# Shaping a nanobody against a Psychroflexus thioesterase

The target is an acyl-CoA thioester hydrolase from Psychroflexus, possibly a single domain of the protein. The site is a mostly helical surface, bordered by strands, that mixes charged and hydrophobic side chains.

Target sequence: MKAKKFTYNYQITSTDLDELNHLNNIRSIELILDAAKQHWEQLASTKLKSEFAWFLVEHHIKYKSQGFLGDQLKLVTWVENTSAIKSVRIVEVYRDDTLLTTSTTTWCLVNQATKTLSKIPPEILSLFD

Starting nanobody: EVQLVESGGGLVQAGGSLRLSCAASGRTDNIISEGWFRQAPGKERTFVARIILIGGPRYYADSVKGRFTISRDNAKNTVYLQMNSLKPEDTAIYYCAARVRLPPGKEKLYWGQGTQVTVSS

Here is the predicted structure of the unmutated complex.
């Protein structure tokens, strides 16, 4: 239970809103996936980034409360568990102490040269501990 | 800086097809998502399609689902909109947009100049 956590901060602007003036659901997904990407970018070597890409297999998202113009969001993310071929990531989206959205994403690793599914090597597993 | 250049617009009969392209140049390594919006005369710009680069999920406006397909060639930094079964209601200026991450915790939305699509009945 010592998952390495990553914090991603973002302020909601007018371009992020839907017609009801709430944070747009697609924007929520973009922020969540970008938080995941930035966590990977922070930890992975240039070699790993050139050799592998992550493919999103599944995304479960629960919207608990709305985001509004000007909200200062804090996204907290970590890898919750990993099998031989899949990695499960949690993202929690906060305004202050209020949880707005929870996300569970499942990813598989693709070798960029062969375009085929790869087993997740121990080198990558250890990045997130 | 990211620059976006659209191409592929034109005049087409109803039921026809067009493929729009949007080539991105400049600092493209921080693009979060790319997409297409359209603006009919006298109307507000509306969402058409979007692709999120990480993971690859695609989203479409209800009015174009099943007829339009967004895709991306990562080697060319080019996003495409394949538009099939075009209707007069699809007549608009089509804009490419890219949402780019700016450190720390900020983003910028870049727009192309637009390409006209006219669908005759």
């Amino acid at each position: 239970m010592k998952a390495k956590k990553f914090t991603y901060n973002y302020q909601i602007t007018s371009t992020d809103l839907d017609e009801l003036n709430h944070l747009n659901n697609i924007r929520s997904i973009e922020l969540i996936l970008d938080a995941a990407k930035q966590h990977w970018e922070q930890l992975a070597s240039t070699k790993l980034k050139s050799e592998f890409a992550w493919f999103l297999v599944e995304h479960h998202i629960k919207y608990k409360s709305q985001g509004f113009l000007g909200d200062q969001l804090k996204l907290v993310t970590w890898v919750e568990n990993t099998s031989a071929i899949k990695s499960v990531r949690i993202v929690e989206v906060y305004r202050d102490d209020t949880l707005l959205t929870t996300s569970t994403t499942t990813w598989c690793l693709v070798n960029q040269a062969t375009k085929t599914l790869s087993k997740i090597p121990p080198e990558i597993l250890s990045l997130f501990d | 800086e990211v620059q976006l250049v659209e191409s592929g617009g034109g005049l087409v009969q109803a039921g026809g097809s067009l493929r729009l392209s949007c080539a991105a140049s400049g600092r493209t390594d921080n693009i979060i998502s790319e997409g297409w919006f359209r603006q009919a005369p006298g109307k507000e710009r509306t969402f058409v399609a979007r692709i999120i680069l990480i993971g690859g999920p695609r989203y479409y406006a209800d009015s174009v689902k099943g007829r339009f397909t967004i895709s991306r060639d990562n080697a060319k930094n080019t996003v495409y909109l394949q538009m099939n079964s075009l209707k007069p209601e699809d007549t608009a200026i089509y804009y490419c947009a890219a949402r780019v991450r700016l450190p720390p915790g900020k983003e910028k939305l870049y727009w192309g100049q637009g390409t006209q699509v006219t669908v005759s009945s």

Numbering is sequential along each chain and follows no antibody convention. All structures and binding effects here are computed estimates, not measurements. Each design is made from the best so far, called the baseline, and compared with it.

## CDR2 and the central helix

The first design combines R50L and R101L, and its computed binding is far weaker. In the baseline, the binder's R50 forms a salt bridge with target E30 and rests against I26, while R101 in CDR3 pairs with target D34 and touches Q38. Leucine cannot pair with either acid, a likely reason why no reliable pose emerges.

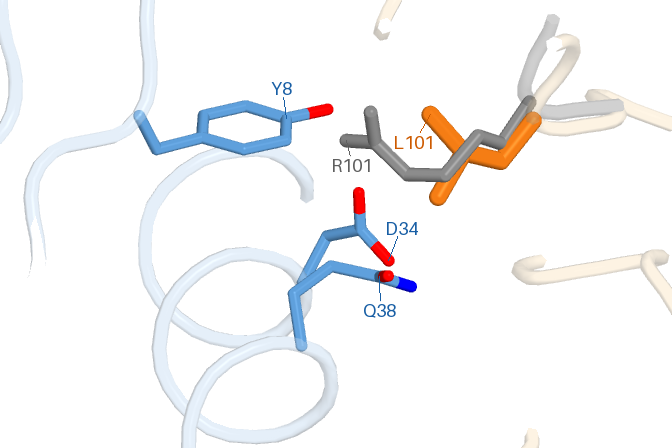
R101L is shown near target Y8, D34 and Q38, with the old side chain gray, the new one orange and target residues blue. Only one of the repeated predictions is pictured each time, with dashes for its possible hydrogen bonds; a bond that most other predictions lack is treated as absent in the text.

The I32Y and I52V variant has a much lower predicted affinity than the baseline. In CDR1, Y32 keeps the contact with target D34, adds E30 and hydrogen-bonds to R27. The shorter V52 still meets target E30 and L33 but loses I29. Binder I54 also leaves target L33, K37 and W107, with L53 only partly taking over. The new hydrogen bond apparently cannot offset the disturbed packing.

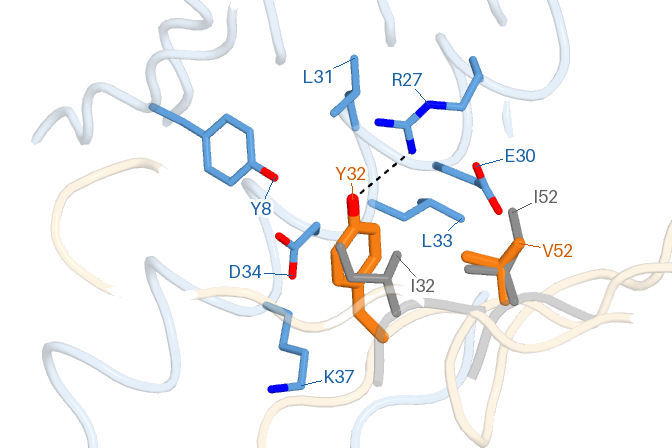
I32Y and I52V are shown with target R27, E30, L33 and D34.

With I52M and R101G, the modelled complex weakens sharply. A flexible methionine replaces the branched isoleucine lying against target I29, E30 and L33, and glycine removes the salt bridge to target D34. The placement is too uncertain to show which matters more.

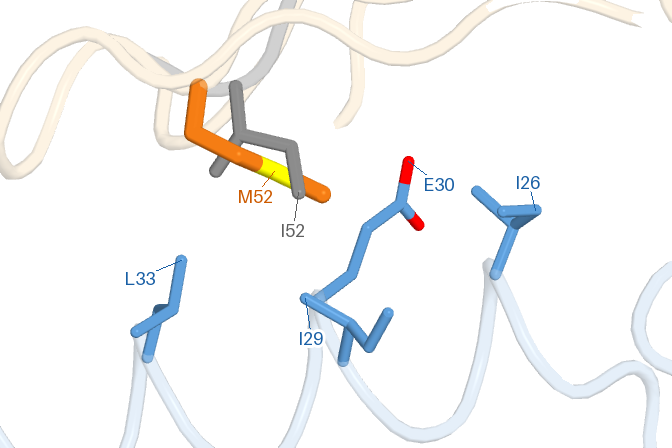
I52M is shown beside target I26, I29, E30 and L33.

With I54Y and G55F, predicted binding comes out about equal to the baseline. Y54 keeps target K37 but gives up L33 and W107, and binder P57 loses target L56. Where glycine only grazed the surface, the binder's new F55 meets the target's own F55. Gains and losses may cancel, and the starting design remains the baseline.

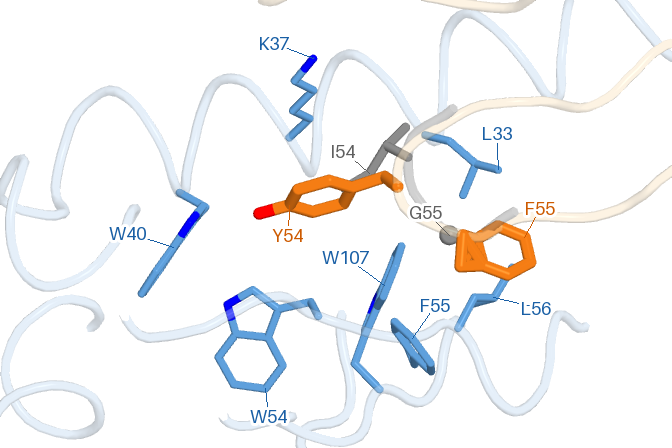
I54Y and G55F are shown near target L33, K37, F55 and W107.

Upon I32N and I54S, the complex is predicted to form far less readily. These isoleucines lay against target D34 and the L33, K37 and W107 patch, respectively. Their smaller, polar replacements probably cover those surfaces poorly, and the binder finds no dependable position.

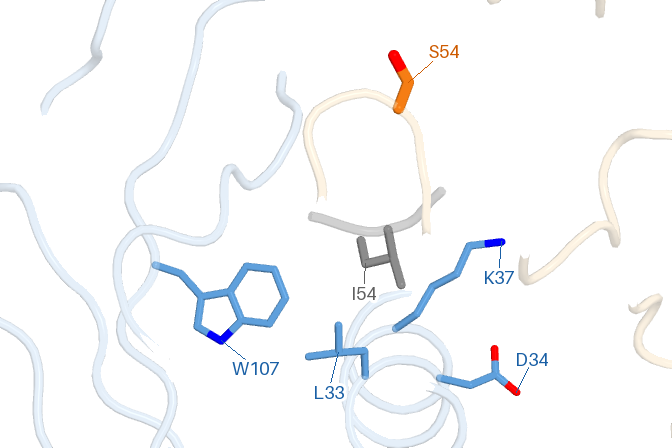
I54S, laid onto the earlier design's pose, is shown with target L33, D34, K37 and W107.

## CDR3 and the charged patch

With L53V and E107Q, the binder appears in the model to bind more tightly. Position 53 makes no steady contact before or after. Binder E107 paired with target R27 but sat close to the acidic D16 and D34. Neutral Q107 hydrogen-bonds to target R27 and Y8 and still rests on Y10. Relief of repulsion plausibly helps, even though binder R99 loses its salt bridge to target E30, but neither change is tested alone. This design becomes the baseline.

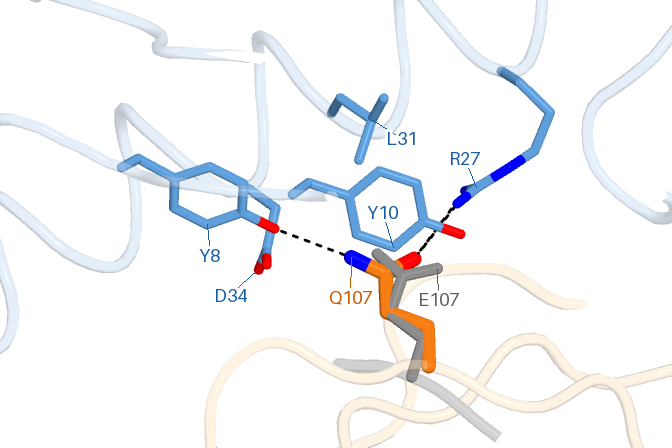
E107Q is shown among target Y8, Y10, R27 and D34.

For I52L and R99L, the computed result is much weaker binding, with no trustworthy pose. Binder R99 hydrogen-bonds to target T15, including its backbone, pairs with D16 and lies along R27 despite their like charges. Leucine offers none of those polar bonds. At 52, it also moves the side chain's branch point, which may spoil the fit against target I29 and L33.

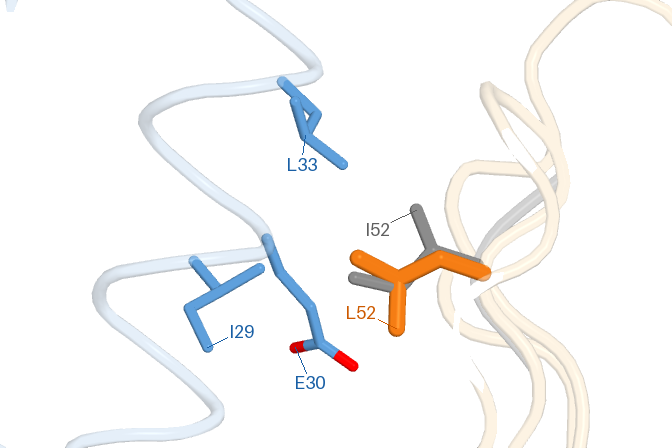
I52L is shown beside target I29, E30 and L33.

Combining D29Y with R99Q gives a predicted affinity far below the baseline's. Binder D29 only brushed target K37, so it had little direct contact to lose. Glutamine at 99 can donate hydrogen bonds but is shorter than arginine and has no charge for target D16. That is the likelier problem, though the pose is too doubtful to confirm it.

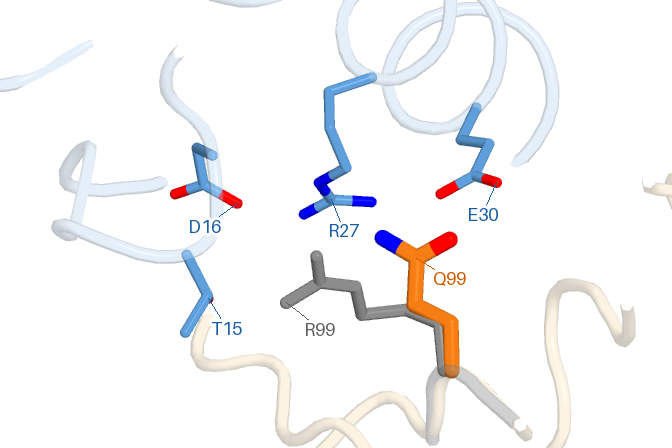
R99Q, laid onto the earlier design's pose, is shown with target T15, D16, R27 and E30.

## Along the helix, from I26 to Q38

Owing to I54V and P104G together, the modelled complex strengthens. V54 keeps isoleucine's contacts with target L33, K37 and W107, while position 104 has no steady contact in either form. Binder I32 gains target E30, and framework F47 loses target I26. These shifts do not clearly explain the gain, though glycine might let CDR3 settle more easily. Both changes join the baseline.

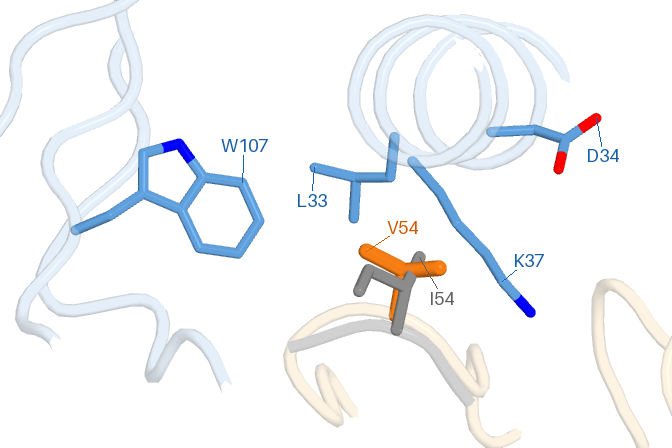
I54V is shown with target L33, D34, K37 and W107.

With S33G and Y59I, predicted binding comes out weaker than for the baseline. Glycine removes binder S33's hydrogen bond to target E30, and I59 keeps target I26 but misses I29, which the longer tyrosine reached. Binder F47 regains target I26, but I52 loses L33 and R101 loses Q38, suggesting a looser fit overall.

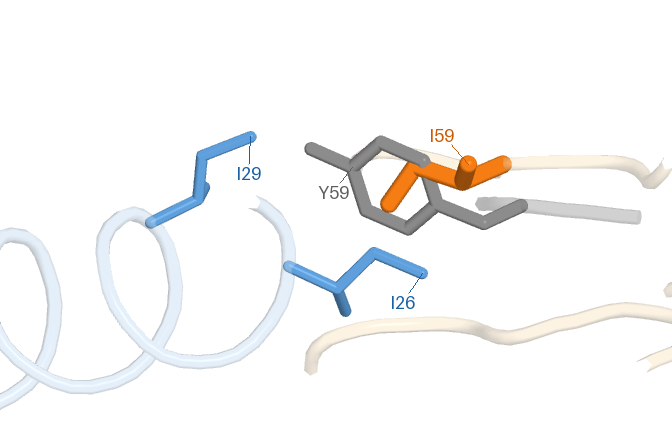
Y59I is shown beside target I26 and I29.

Upon S33T and R101H, the complex is expected to form less readily. Threonine preserves the hydrogen bond to target E30. Histidine touches target Y8, D34 and Q38, but offers D34 a hydrogen bond in place of a salt bridge, which may be a poor trade. Elsewhere, binder N30 gains a hydrogen bond to target Q38, while Y59 loses target I29 and R99 loses the T15 backbone.

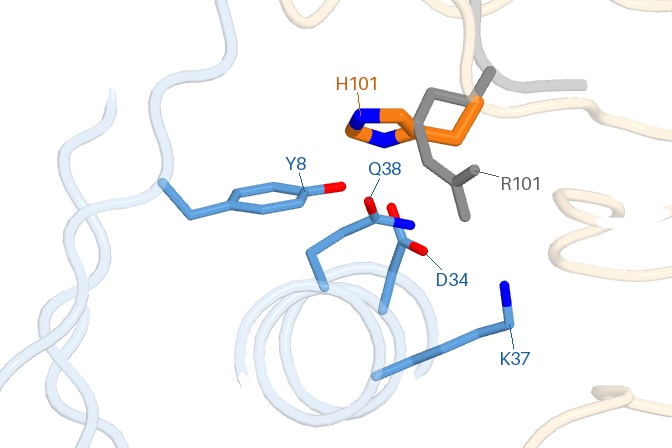
R101H is shown among target Y8, D34, K37 and Q38.

With V54I and Y59I, the binder is predicted to bind less tightly. The restored I54 touches the same target residues as valine, while I59 again misses target I29. Binder F47 regains target I26, and I32 loses E30. Both designs carrying Y59I fall back, which suggests that tyrosine's reach matters.

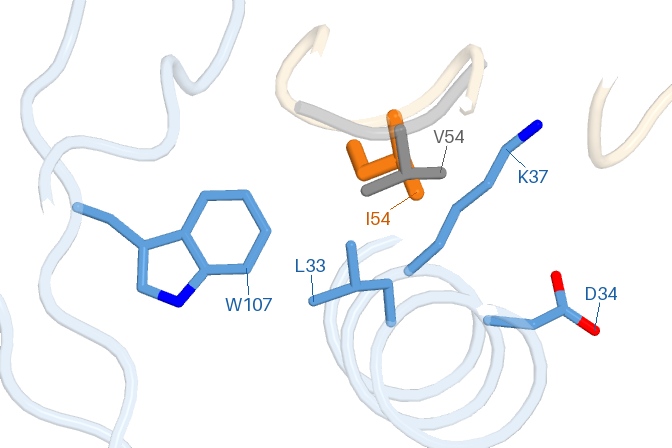
V54I is shown with target L33, D34, K37 and W107.

## Around target D16, E30 and I26

Computed binding for R99K and G105A is far weaker. Position 105 only skims target N9 and Y10 either way. Lysine keeps the positive charge at 99, yet loses the bonds to target T15 and D16 while staying near the like-charged R27. Charge alone seems insufficient: arginine's longer side chain and broad, flat head may be what links these partners.

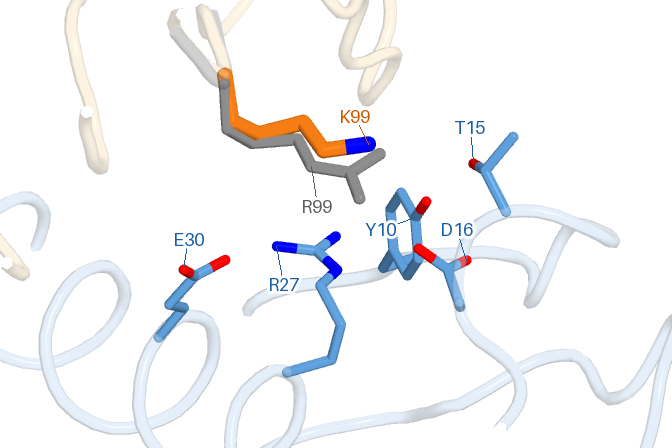
R99K is shown among target T15, D16, R27 and E30.

The I32L and I52T variant seemingly has a much lower affinity in the model. L32 keeps target D34 but loses E30. The smaller, polar T52 loses target I29 and hardly reaches E30 or L33. Since valine, methionine and leucine at 52 also accompany large drops, isoleucine's size and shape both appear to count.

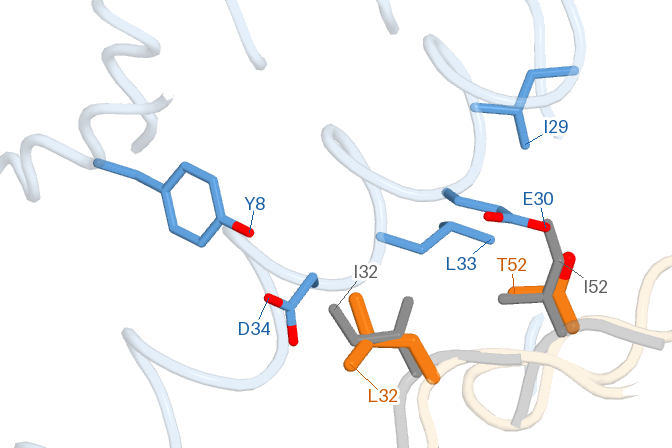
I32L and I52T are shown with target I29, E30, L33 and D34.

With S33D and G55S, the predicted complex weakens greatly and has no convincing pose. Aspartate puts a negative charge where serine hydrogen-bonded to target E30, so repulsion is likely. Binder G55 made only a glancing contact with target L56, and serine's effect there is unclear.

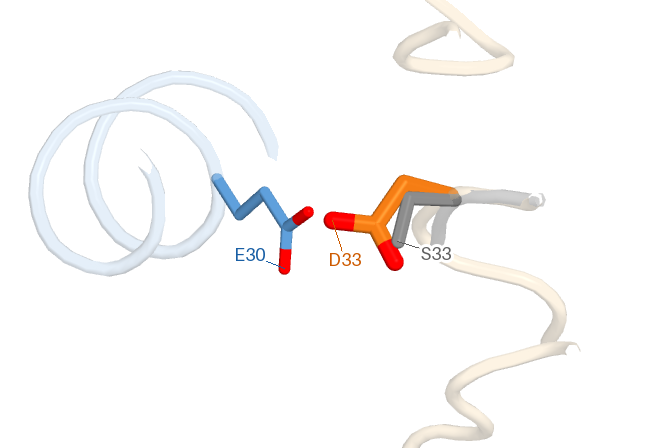
S33D, laid onto the earlier design's pose, is shown beside target E30.

With R101N and Q107W, modelled binding comes out far below the baseline. Asparagine cannot form the salt bridge to target D34, and a bulky tryptophan replaces the glutamine that hydrogen-bonded to target Y8 and R27. Either could be costly, and the binder's placement is unreliable.

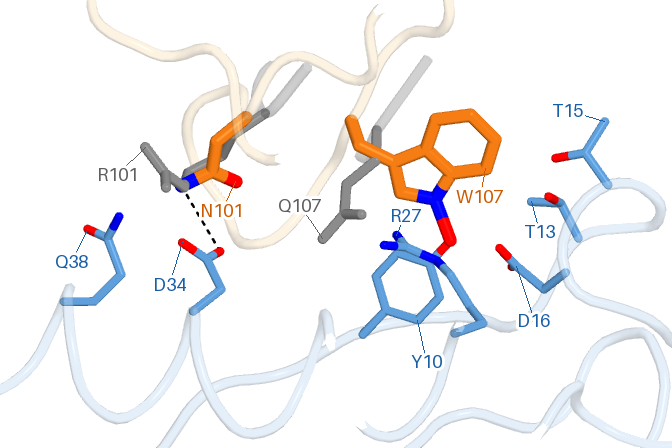
R101N and Q107W are shown near target Y10, R27, D34 and Q38.

Upon G55S and Y59K, the complex is predicted to form much less readily, and no clear pose results. Lysine puts a charge where an aromatic ring covered the hydrophobic target I26 and I29, probably a poor match. G55S also appeared in an earlier large drop, so it may contribute.

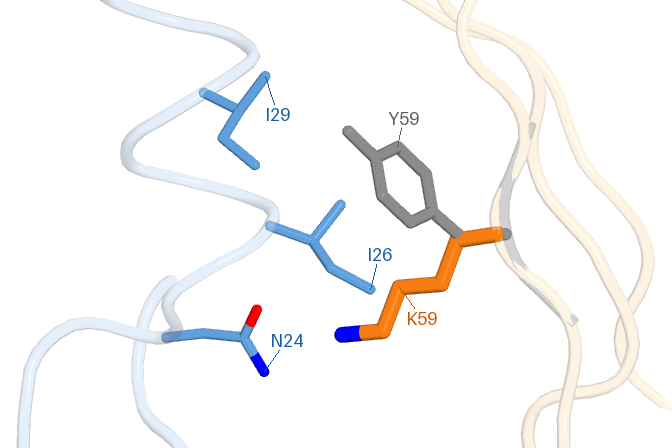
Y59K, laid onto the earlier design's pose, is shown with target N24, I26 and I29.

## What this target wants

The best design carries L53V, I54V, P104G and E107Q. It is predicted to bind far better than the start, with a confidently modelled interface.

Final nanobody: EVQLVESGGGLVQAGGSLRLSCAASGRTDNIISEGWFRQAPGKERTFVARIIVVGGPRYYADSVKGRFTISRDNAKNTVYLQMNSLKPEDTAIYYCAARVRLPGGKQKLYWGQGTQVTVSS

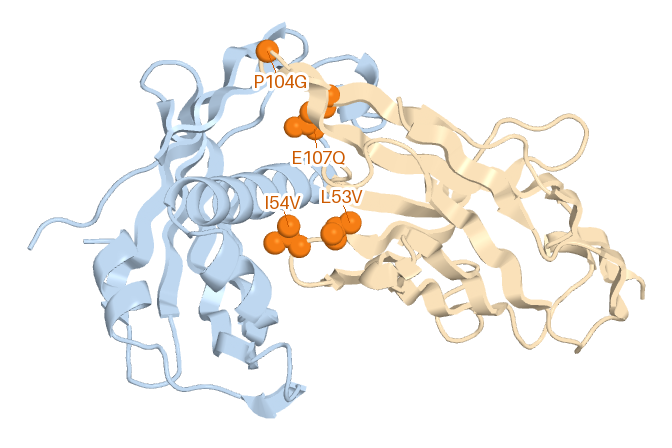
The final complex is shown with the target pale blue, the binder pale orange and the changed side chains as orange spheres.

Because changes come in pairs, preferences at single positions are inferences. The predictions favor arginines at binder positions 50, 99 and 101, facing target E30, D16 and D34, respectively. They also favor a small hydroxyl side chain at 33 for target E30, and neutral glutamine at 107 for target Y8 and R27.

For packing, they favor binder I32 against target E30 and D34, I52 against I29 and L33, and Y59 across I26 and I29. Position 54, by target L33, K37 and W107, is more forgiving: valine features in the best design, and tyrosine is tolerated alongside G55F.

The predictions argue against replacing those arginines, even with lysine at 99, or reshaping I52. They also disfavor acidic side chains near the target's acids, and small polar or charged ones on its hydrophobic patches.